Interviewer: The target is a branched-chain amino acid aminotransferase from unclassified Flavobacteriales, possibly one domain of it.

Target sequence: MKKLIFILSTVVLVACQENNKEQEKEVVSEEIEVIVTKHGMDITEEGAITAAEFLAQFEGKDSLYTKLIAPINEVCAKKGCWMTINLGDDKDMRVTFKDYDFFVPKDAAGRFAIVQGFAKIDTTSVATLKHYLEDAEASQEEIDAVTEPEINYSFEAEGVIIKEEKLITKGE

Starting binder: QPMTFAEYMWKIQKYAGTADTALEIYLDYRKNGGNMKKLKRALKKASRAHKAKRKAAARRAAKSKGRKKGRRR

Here is the predicted structure of the unmutated complex.
Amino acid sequence: MKKLIFILSTVVLVACQENNKEQEKEVVSEEIEVIVTKHGMDITEEGAITAAEFLAQFEGKDSLYTKLIAPINEVCAKKGCWMTINLGDDKDMRVTFKDYDFFVPKDAAGRFAIVQGFAKIDTTSVATLKHYLEDAEASQEEIDAVTEPEINYSFEAEGVIIKEEKLITKGE
Amino acid sequence: QPMTFAEYMWKIQKYAGTADTALEIYLDYRKNGGNMKKLKRALKKASRAHKAKRKAAARRAAKSKGRKKGRRR
Repeated sequence: MKKLIFILSTVVLVACQENNKEQEKEVVSEEIEVIVTKHGMDITEEGAITAAEFLAQFEGKDSLYTKLIAPINEVCAKKGCWMTINLGDDKDMRVTFKDYDFFVPKDAAGRFAIVQGFAKIDTTSVATLKHYLEDAEASQEEIDAVTEPEINYSFEAEGVIIKEEKLITKGE
Repeated sequence: QPMTFAEYMWKIQKYAGTADTALEIYLDYRKNGGNMKKLKRALKKASRAHKAKRKAAARRAAKSKGRKKGRRR
């Protein structure tokens, strides 16, 4: 009769974790913290368009109802009653809030805004631009060089989401 | 070292598209170890696709409006 041998495998457990130092070094993880504030009408982030898509959709129009995401350049230092958002290529858009019923944090510059509302064009005519130069005592050559109206973008927001995403390293 | 999401969002302002699509592309960029050439191709491809969708929608709207106007001669 063949004898059965019960093998105790407890001795194999001697190979415990000796590389914790290397694994701990390799386990430095990064987390993204999101700080979100909402202002005015309750809107969502879904479907927000980029600045380039906004400019493409807005081209040739006097107004556009839309939702876009952009970085915040400036916020009114007094009450946060307006901000500017960056549209790329050194273009800005001034954002005001519907009926002045809500404001944004004065320290929001450098964060991202999602704005929903109406984009508008403000056009300053050639005649008006020349008038400004005349009042400033510009030369006739400077005045005569004005051949195109000045176009400015503005946006009246019904609702705003402000986001700040921070990378958090464990151990900070 | 891969760009942070904040750095990425500043870069994508010039591409037509949505924030949803931009996030998907960023996550793939991080998974691929921050490959800038792949990132730029993905952004250009998504921008072209988005522009094509916009143009098709505009043509559909114009056809619908033109059909109604054409019957009122």

None of these binders has been made or assayed, so all structures and binding effects are predictions. What does the binder substitution T18S do?

Designer: It is predicted to impair binding. T18, in the binder's loop, only grazes target G47, A48, I49 and T50, yet the serine mutant has no reliable placement. Threonine's methyl group may help shape the loop. The starting design remains the baseline.

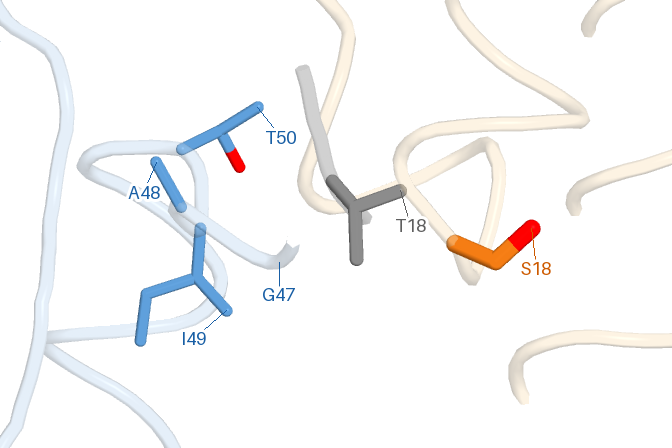
T18S overlaid on the baseline pose near target G47 to T50, with the old side chain gray, the new one orange and target residues blue. In every panel, a dashed line is a polar contact in that particular model; the text goes by what most predictions agree on, which may be fewer bonds.

Interviewer: What about M9L with T18L?

Designer: That mutant ranks lower. Binder M9, in helix 1, rests against target I69 and F112, and with both leucines the binding mode becomes uncertain. A branched side chain may fit that hydrophobic patch less well, but the loop substitution could also be responsible.

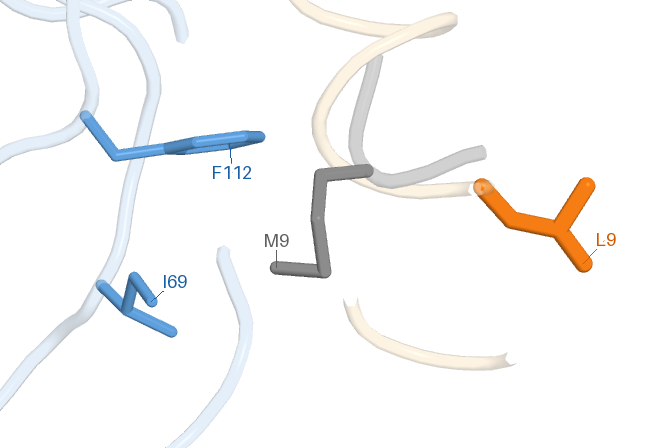
M9L beside target I69 and F112.

Interviewer: And A6R with G17M?

Designer: Computed binding goes up sharply, and this becomes the baseline. In helix 1, A6 touches target F112; arginine keeps that contact, reaches target G110 and adds a backbone hydrogen bond to target E165. Loop residue M17 retains glycine's backbone bonds to target T50, while binder Q13 trades a hydrogen bond with target N86 for one with the backbone of target A51. Arginine's reach may help, but neither substitution can be credited alone.

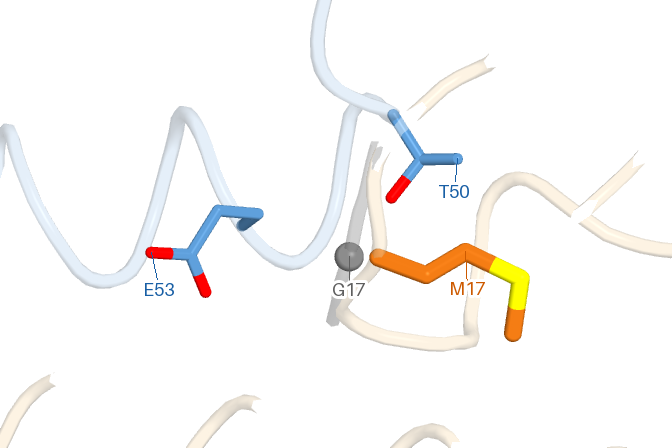
G17M near target T50 and E53.

Interviewer: How does W10M with M17F compare?

Designer: It is less likely to bind, by the model. In helix 1, M10 still meets target P71 and N86, and F17 adds packing against target T50 while keeping the backbone bonds. Binder Q13 switches its bond from the target backbone at A51 to N86. Methionine may be a poor replacement for tryptophan's broad ring, though the effects aren't separated.

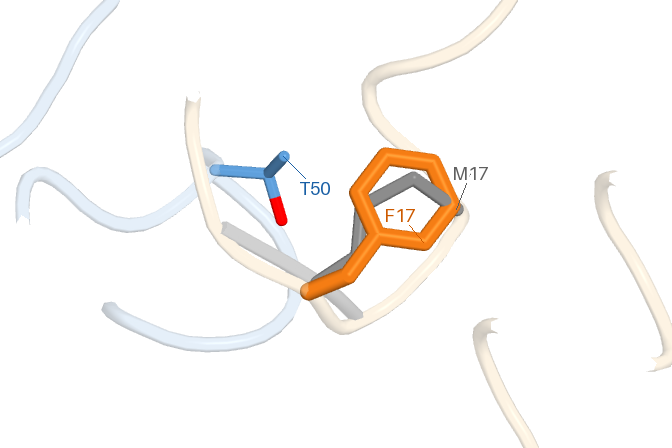
M17F beside target T50.

Interviewer: What happens with L27F?

Designer: The ranking is essentially unchanged, so leucine stays. L27, in helix 2, skims target V28 and S29. Phenylalanine lies against target I32, and binder R30 picks up target L167. Extra contacts here apparently add little.

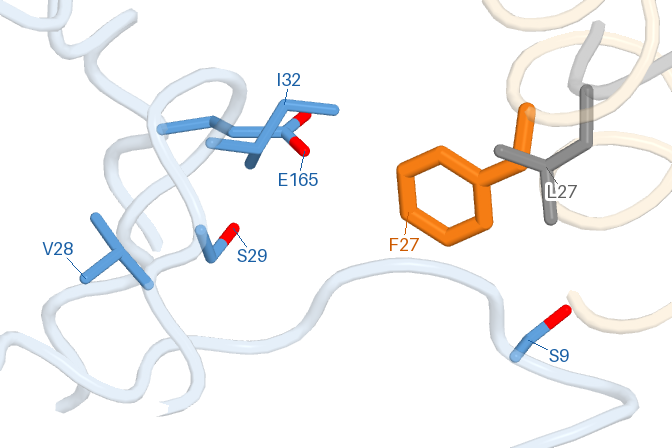
L27F with target V28, S29 and I32.

Interviewer: And W10M paired with H50Y?

Designer: That is predicted to impair binding severely. In the baseline, W10 covers target P71 and N86, while H50, in helix 3, touches target E53 and hydrogen-bonds to it. The mutant cannot be placed with confidence. Both W10M mutants fall behind, which points toward the tryptophan without isolating it.

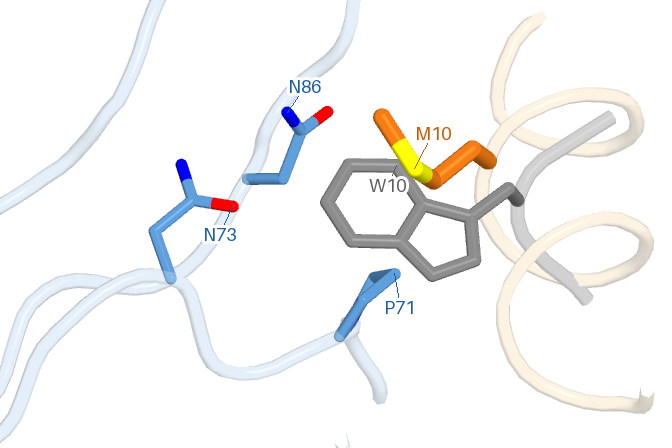
W10M near target P71, N73 and N86.

Interviewer: What do D20S and R54N do together?

Designer: They rank far lower. D20, in helix 2, only brushes target G47, and serine makes no lasting contact. R54, in helix 3, lies against target E53 and forms a salt bridge, whereas asparagine offers just a hydrogen bond. Losing the charge pair is a plausible cause, though D20S may contribute.

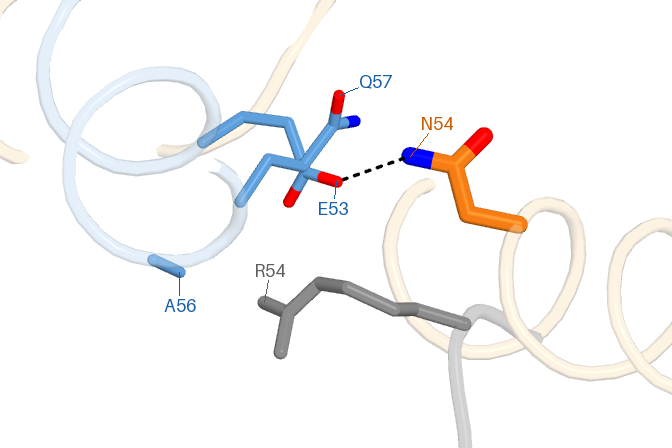
R54N with target E53, A56 and Q57.

Interviewer: How about A16S?

Designer: It is predicted to improve binding, and joins the baseline. The loop alanine rests on target E53; serine keeps that contact and adds a hydrogen bond. Binder Q13 also shifts its bond from the target backbone at A51 to N86. A small hydroxyl donor seems well suited to the neighboring carboxylate.

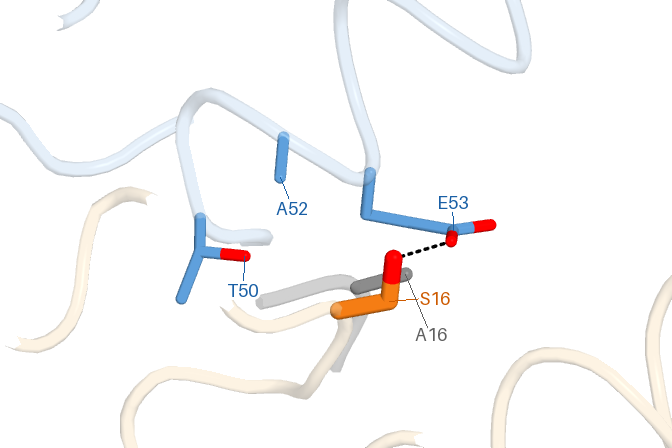
A16S near target T50, A52 and E53.

Interviewer: And F5H with R30V?

Designer: Computed binding stays about level, and neither is kept. In helix 1, H5 preserves phenylalanine's contacts with target F112 and E165 and adds a hydrogen bond to the latter. In helix 2, V30 touches target L167 just as arginine does. The new bond may merely repay the cost of taking polar groups out of water.

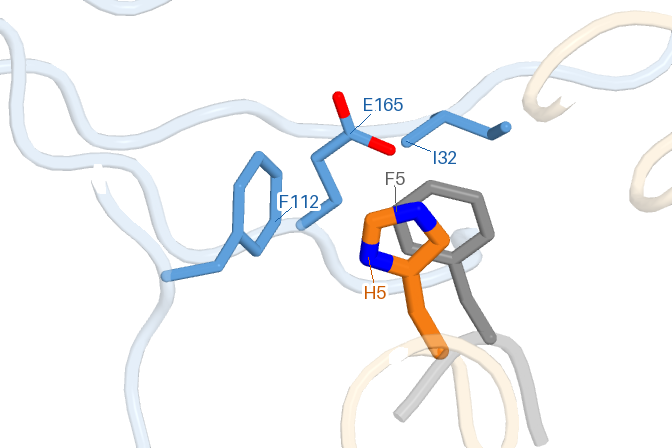
F5H beside target I32, F112 and E165.

Interviewer: What comes of Y15V with A19T?

Designer: The mutant is much less likely to bind, by the model, and has no dependable pose. In the baseline, loop residue Y15 makes a backbone hydrogen bond to target T50. A19, in helix 2, bonds backbone to backbone with target A48 and nestles against it and target I69. Both replacements branch close to the main chain, so either might distort this close approach.

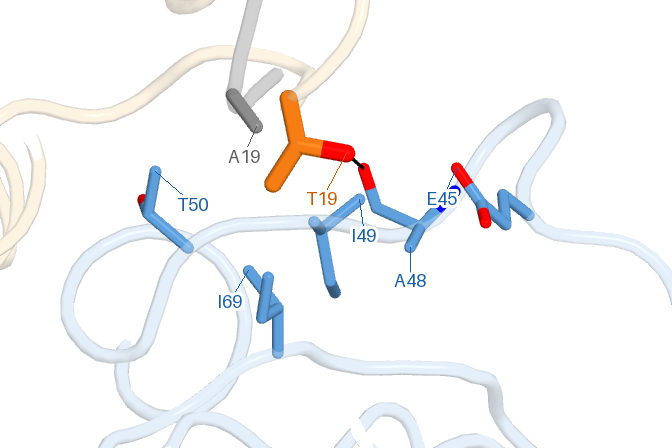
A19T with target A48, I49, T50 and I69.

Interviewer: What does M9R do?

Designer: Computed binding drops steeply. Methionine's contacts with target I69 and F112 give way to an uncertain binding mode. The likely difficulty is burying a charged group against two hydrophobic side chains.

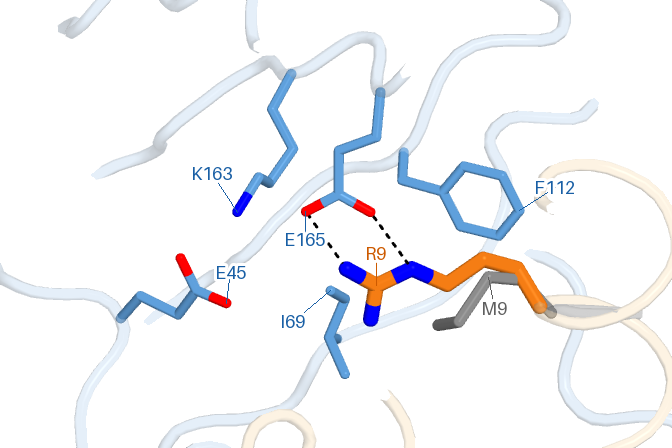
M9R near target I69, F112 and E165.

Interviewer: And F5L with R6K?

Designer: This mutant ranks higher and becomes the baseline. L5 still touches target F112 and E165. K6 stays against target G110, giving up arginine's hydrogen bond there, and both new residues make backbone hydrogen bonds to target E165. Binder I12 now meets target T50, and binder Q13 bonds to the target backbone at A51 and I69 instead of N86. Helix 1 may be settling more snugly as a whole.

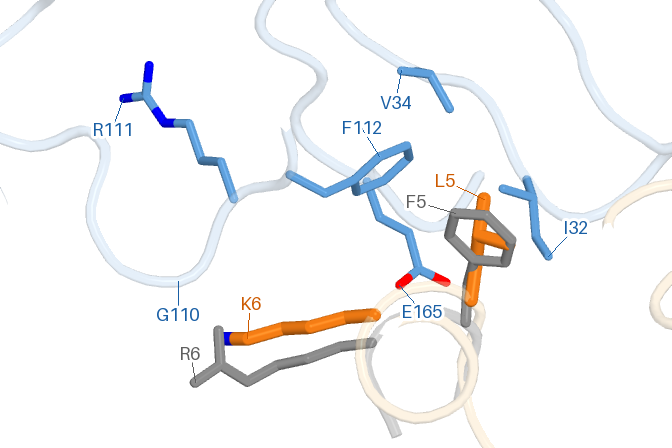
F5L and R6K with target G110, F112 and E165.

Interviewer: How does W10L with M17V fare?

Designer: It is predicted to impair binding greatly. W10 spans target P71, N73 and N86, while leucine reaches only the proline. V17 keeps the backbone-to-backbone bond with target T50 but loses the other hydrogen bond to it. Reduced coverage, a strained loop or both could explain the fall.

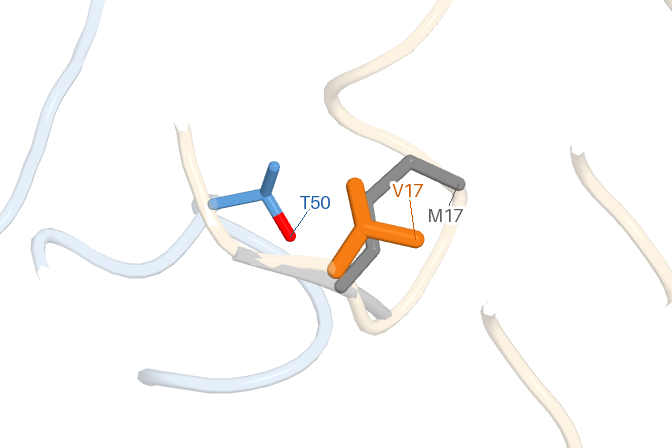
M17V beside target T50.

Interviewer: What about M9F?

Designer: Computed binding goes down. Phenylalanine still contacts target I69 and F112, but binder I12 loses touch with target T50. The rigid ring may nudge helix 1 outward where flexible methionine adapts.

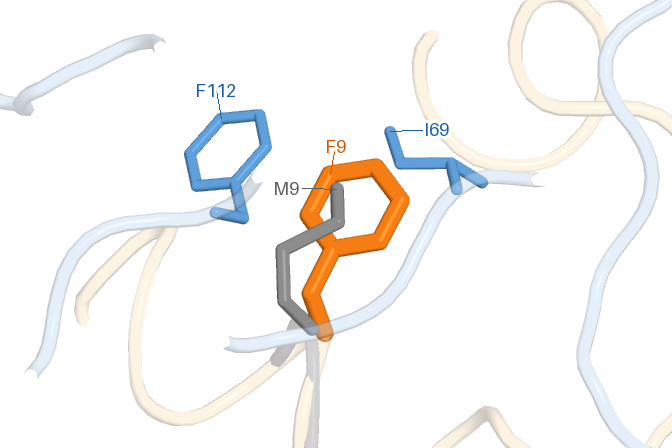
M9F beside target I69 and F112.

Interviewer: And S16V?

Designer: It ranks much lower. Valine lies against target A52 and E53 but lacks serine's hydrogen bond to that glutamate, and a new one from binder H50 doesn't compensate. Alanine also lacks the hydroxyl and trails serine less, so valine's bulk probably adds a penalty.

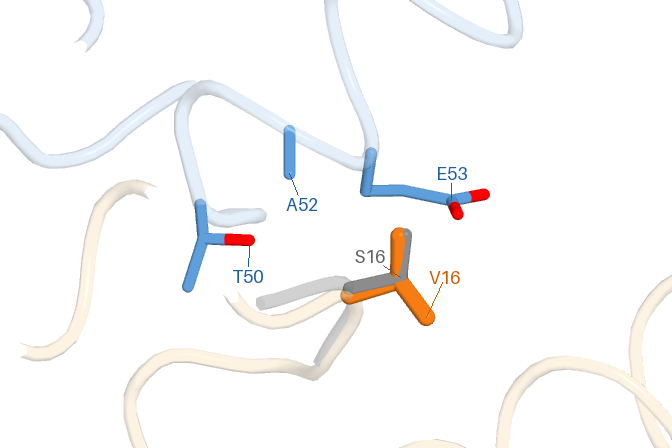
S16V near target T50, A52 and E53.

Interviewer: What happens with K6R and N32S?

Designer: Predicted binding is about the same, so the baseline stands. R6 keeps lysine's contacts with target G110 and E165 and adds a hydrogen bond to the glycine's backbone. Position 32, in helix 2, has no persistent target contact either way. Either long, basic side chain appears acceptable at position 6.

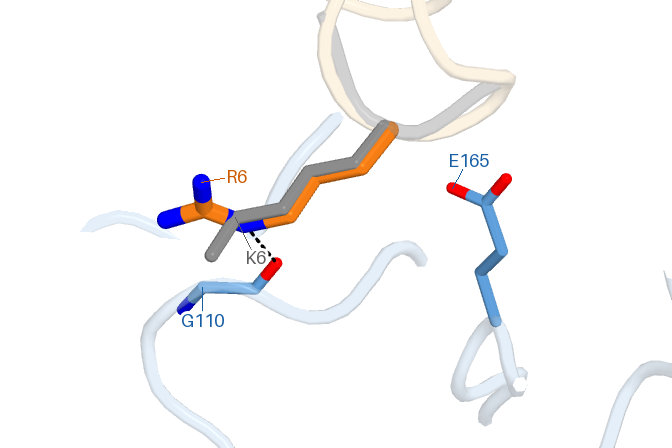
K6R with target G110 and E165.

Interviewer: How about I12K with L27N?

Designer: By the model, binding becomes far less likely, with no trustworthy placement. In the baseline, I12 in helix 1 leans on target T50, and L27 lies at the fringe of target V28 and S29. Polar replacements could weaken the interface or the binder's own helix packing; the pair doesn't tell us which.

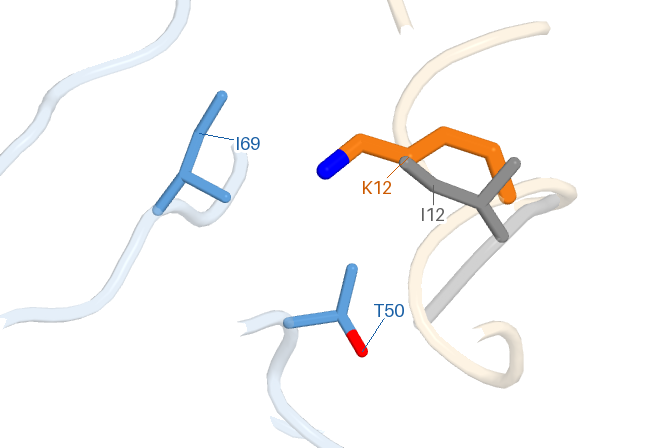
I12K near target T50 and I69.

Interviewer: And Q13I?

Designer: Computed binding falls a long way. Q13, in helix 1, fits against target A51, A70 and P71 and hydrogen-bonds to the target backbone at A51 and I69, while its own backbone pairs with that of target A52. Isoleucine's side chain cannot make hydrogen bonds, which probably explains why no convincing pose emerges.

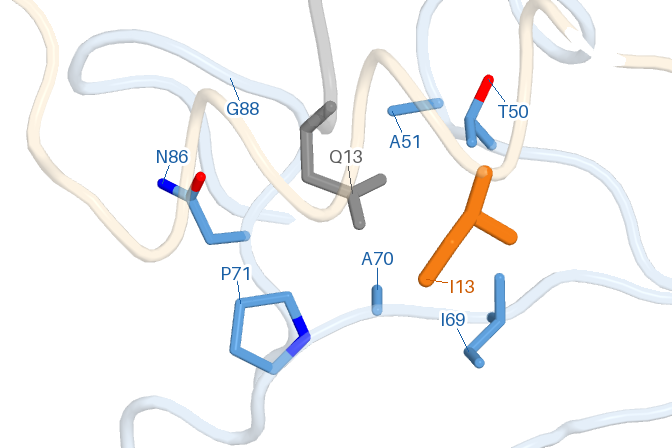
Q13I overlaid on the baseline pose near target A51, I69, A70 and P71.

Interviewer: Which design ranks highest overall?

Designer: The one carrying F5L, A6K, A16S and G17M relative to the start. It ranks far above the starting binder, and its interface is predicted with confidence.

Final sequence: QPMTLKEYMWKIQKYSMTADTALEIYLDYRKNGGNMKKLKRALKKASRAHKAKRKAAARRAAKSKGRKKGRRR

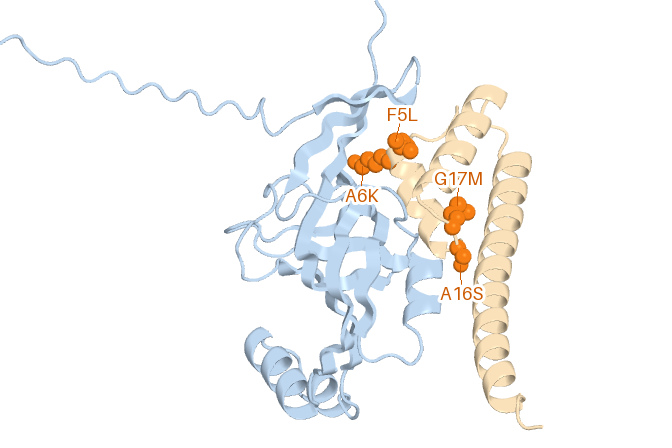
The final complex, with the target pale blue, the binder pale orange and side chains that differ from the start as orange spheres.

Interviewer: So what does this target want from a binder?

Designer: In helix 1, the predictions favor flexible, hydrophobic M9 against target I69 and F112, and Q13 for hydrogen bonds to the target backbone. Paired substitutions also support a broad tryptophan at 10 over target P71, nonpolar residues at 5 and 12, and lysine or arginine at 6.

In the loop, they favor a small hydroxyl at 16 facing target E53, threonine at 18 and, less certainly, methionine at 17. Binder positions 15, 17 and 19 make backbone bonds to target T50 and A48, and a compact alanine at 19 looks worth keeping, as does the salt bridge from binder R54 to target E53.

They disfavor arginine or a rigid ring at 9, and branched hydrophobic residues at 13 or 16. Extra contacts alone, like those from phenylalanine at 27, bring no clear predicted gain.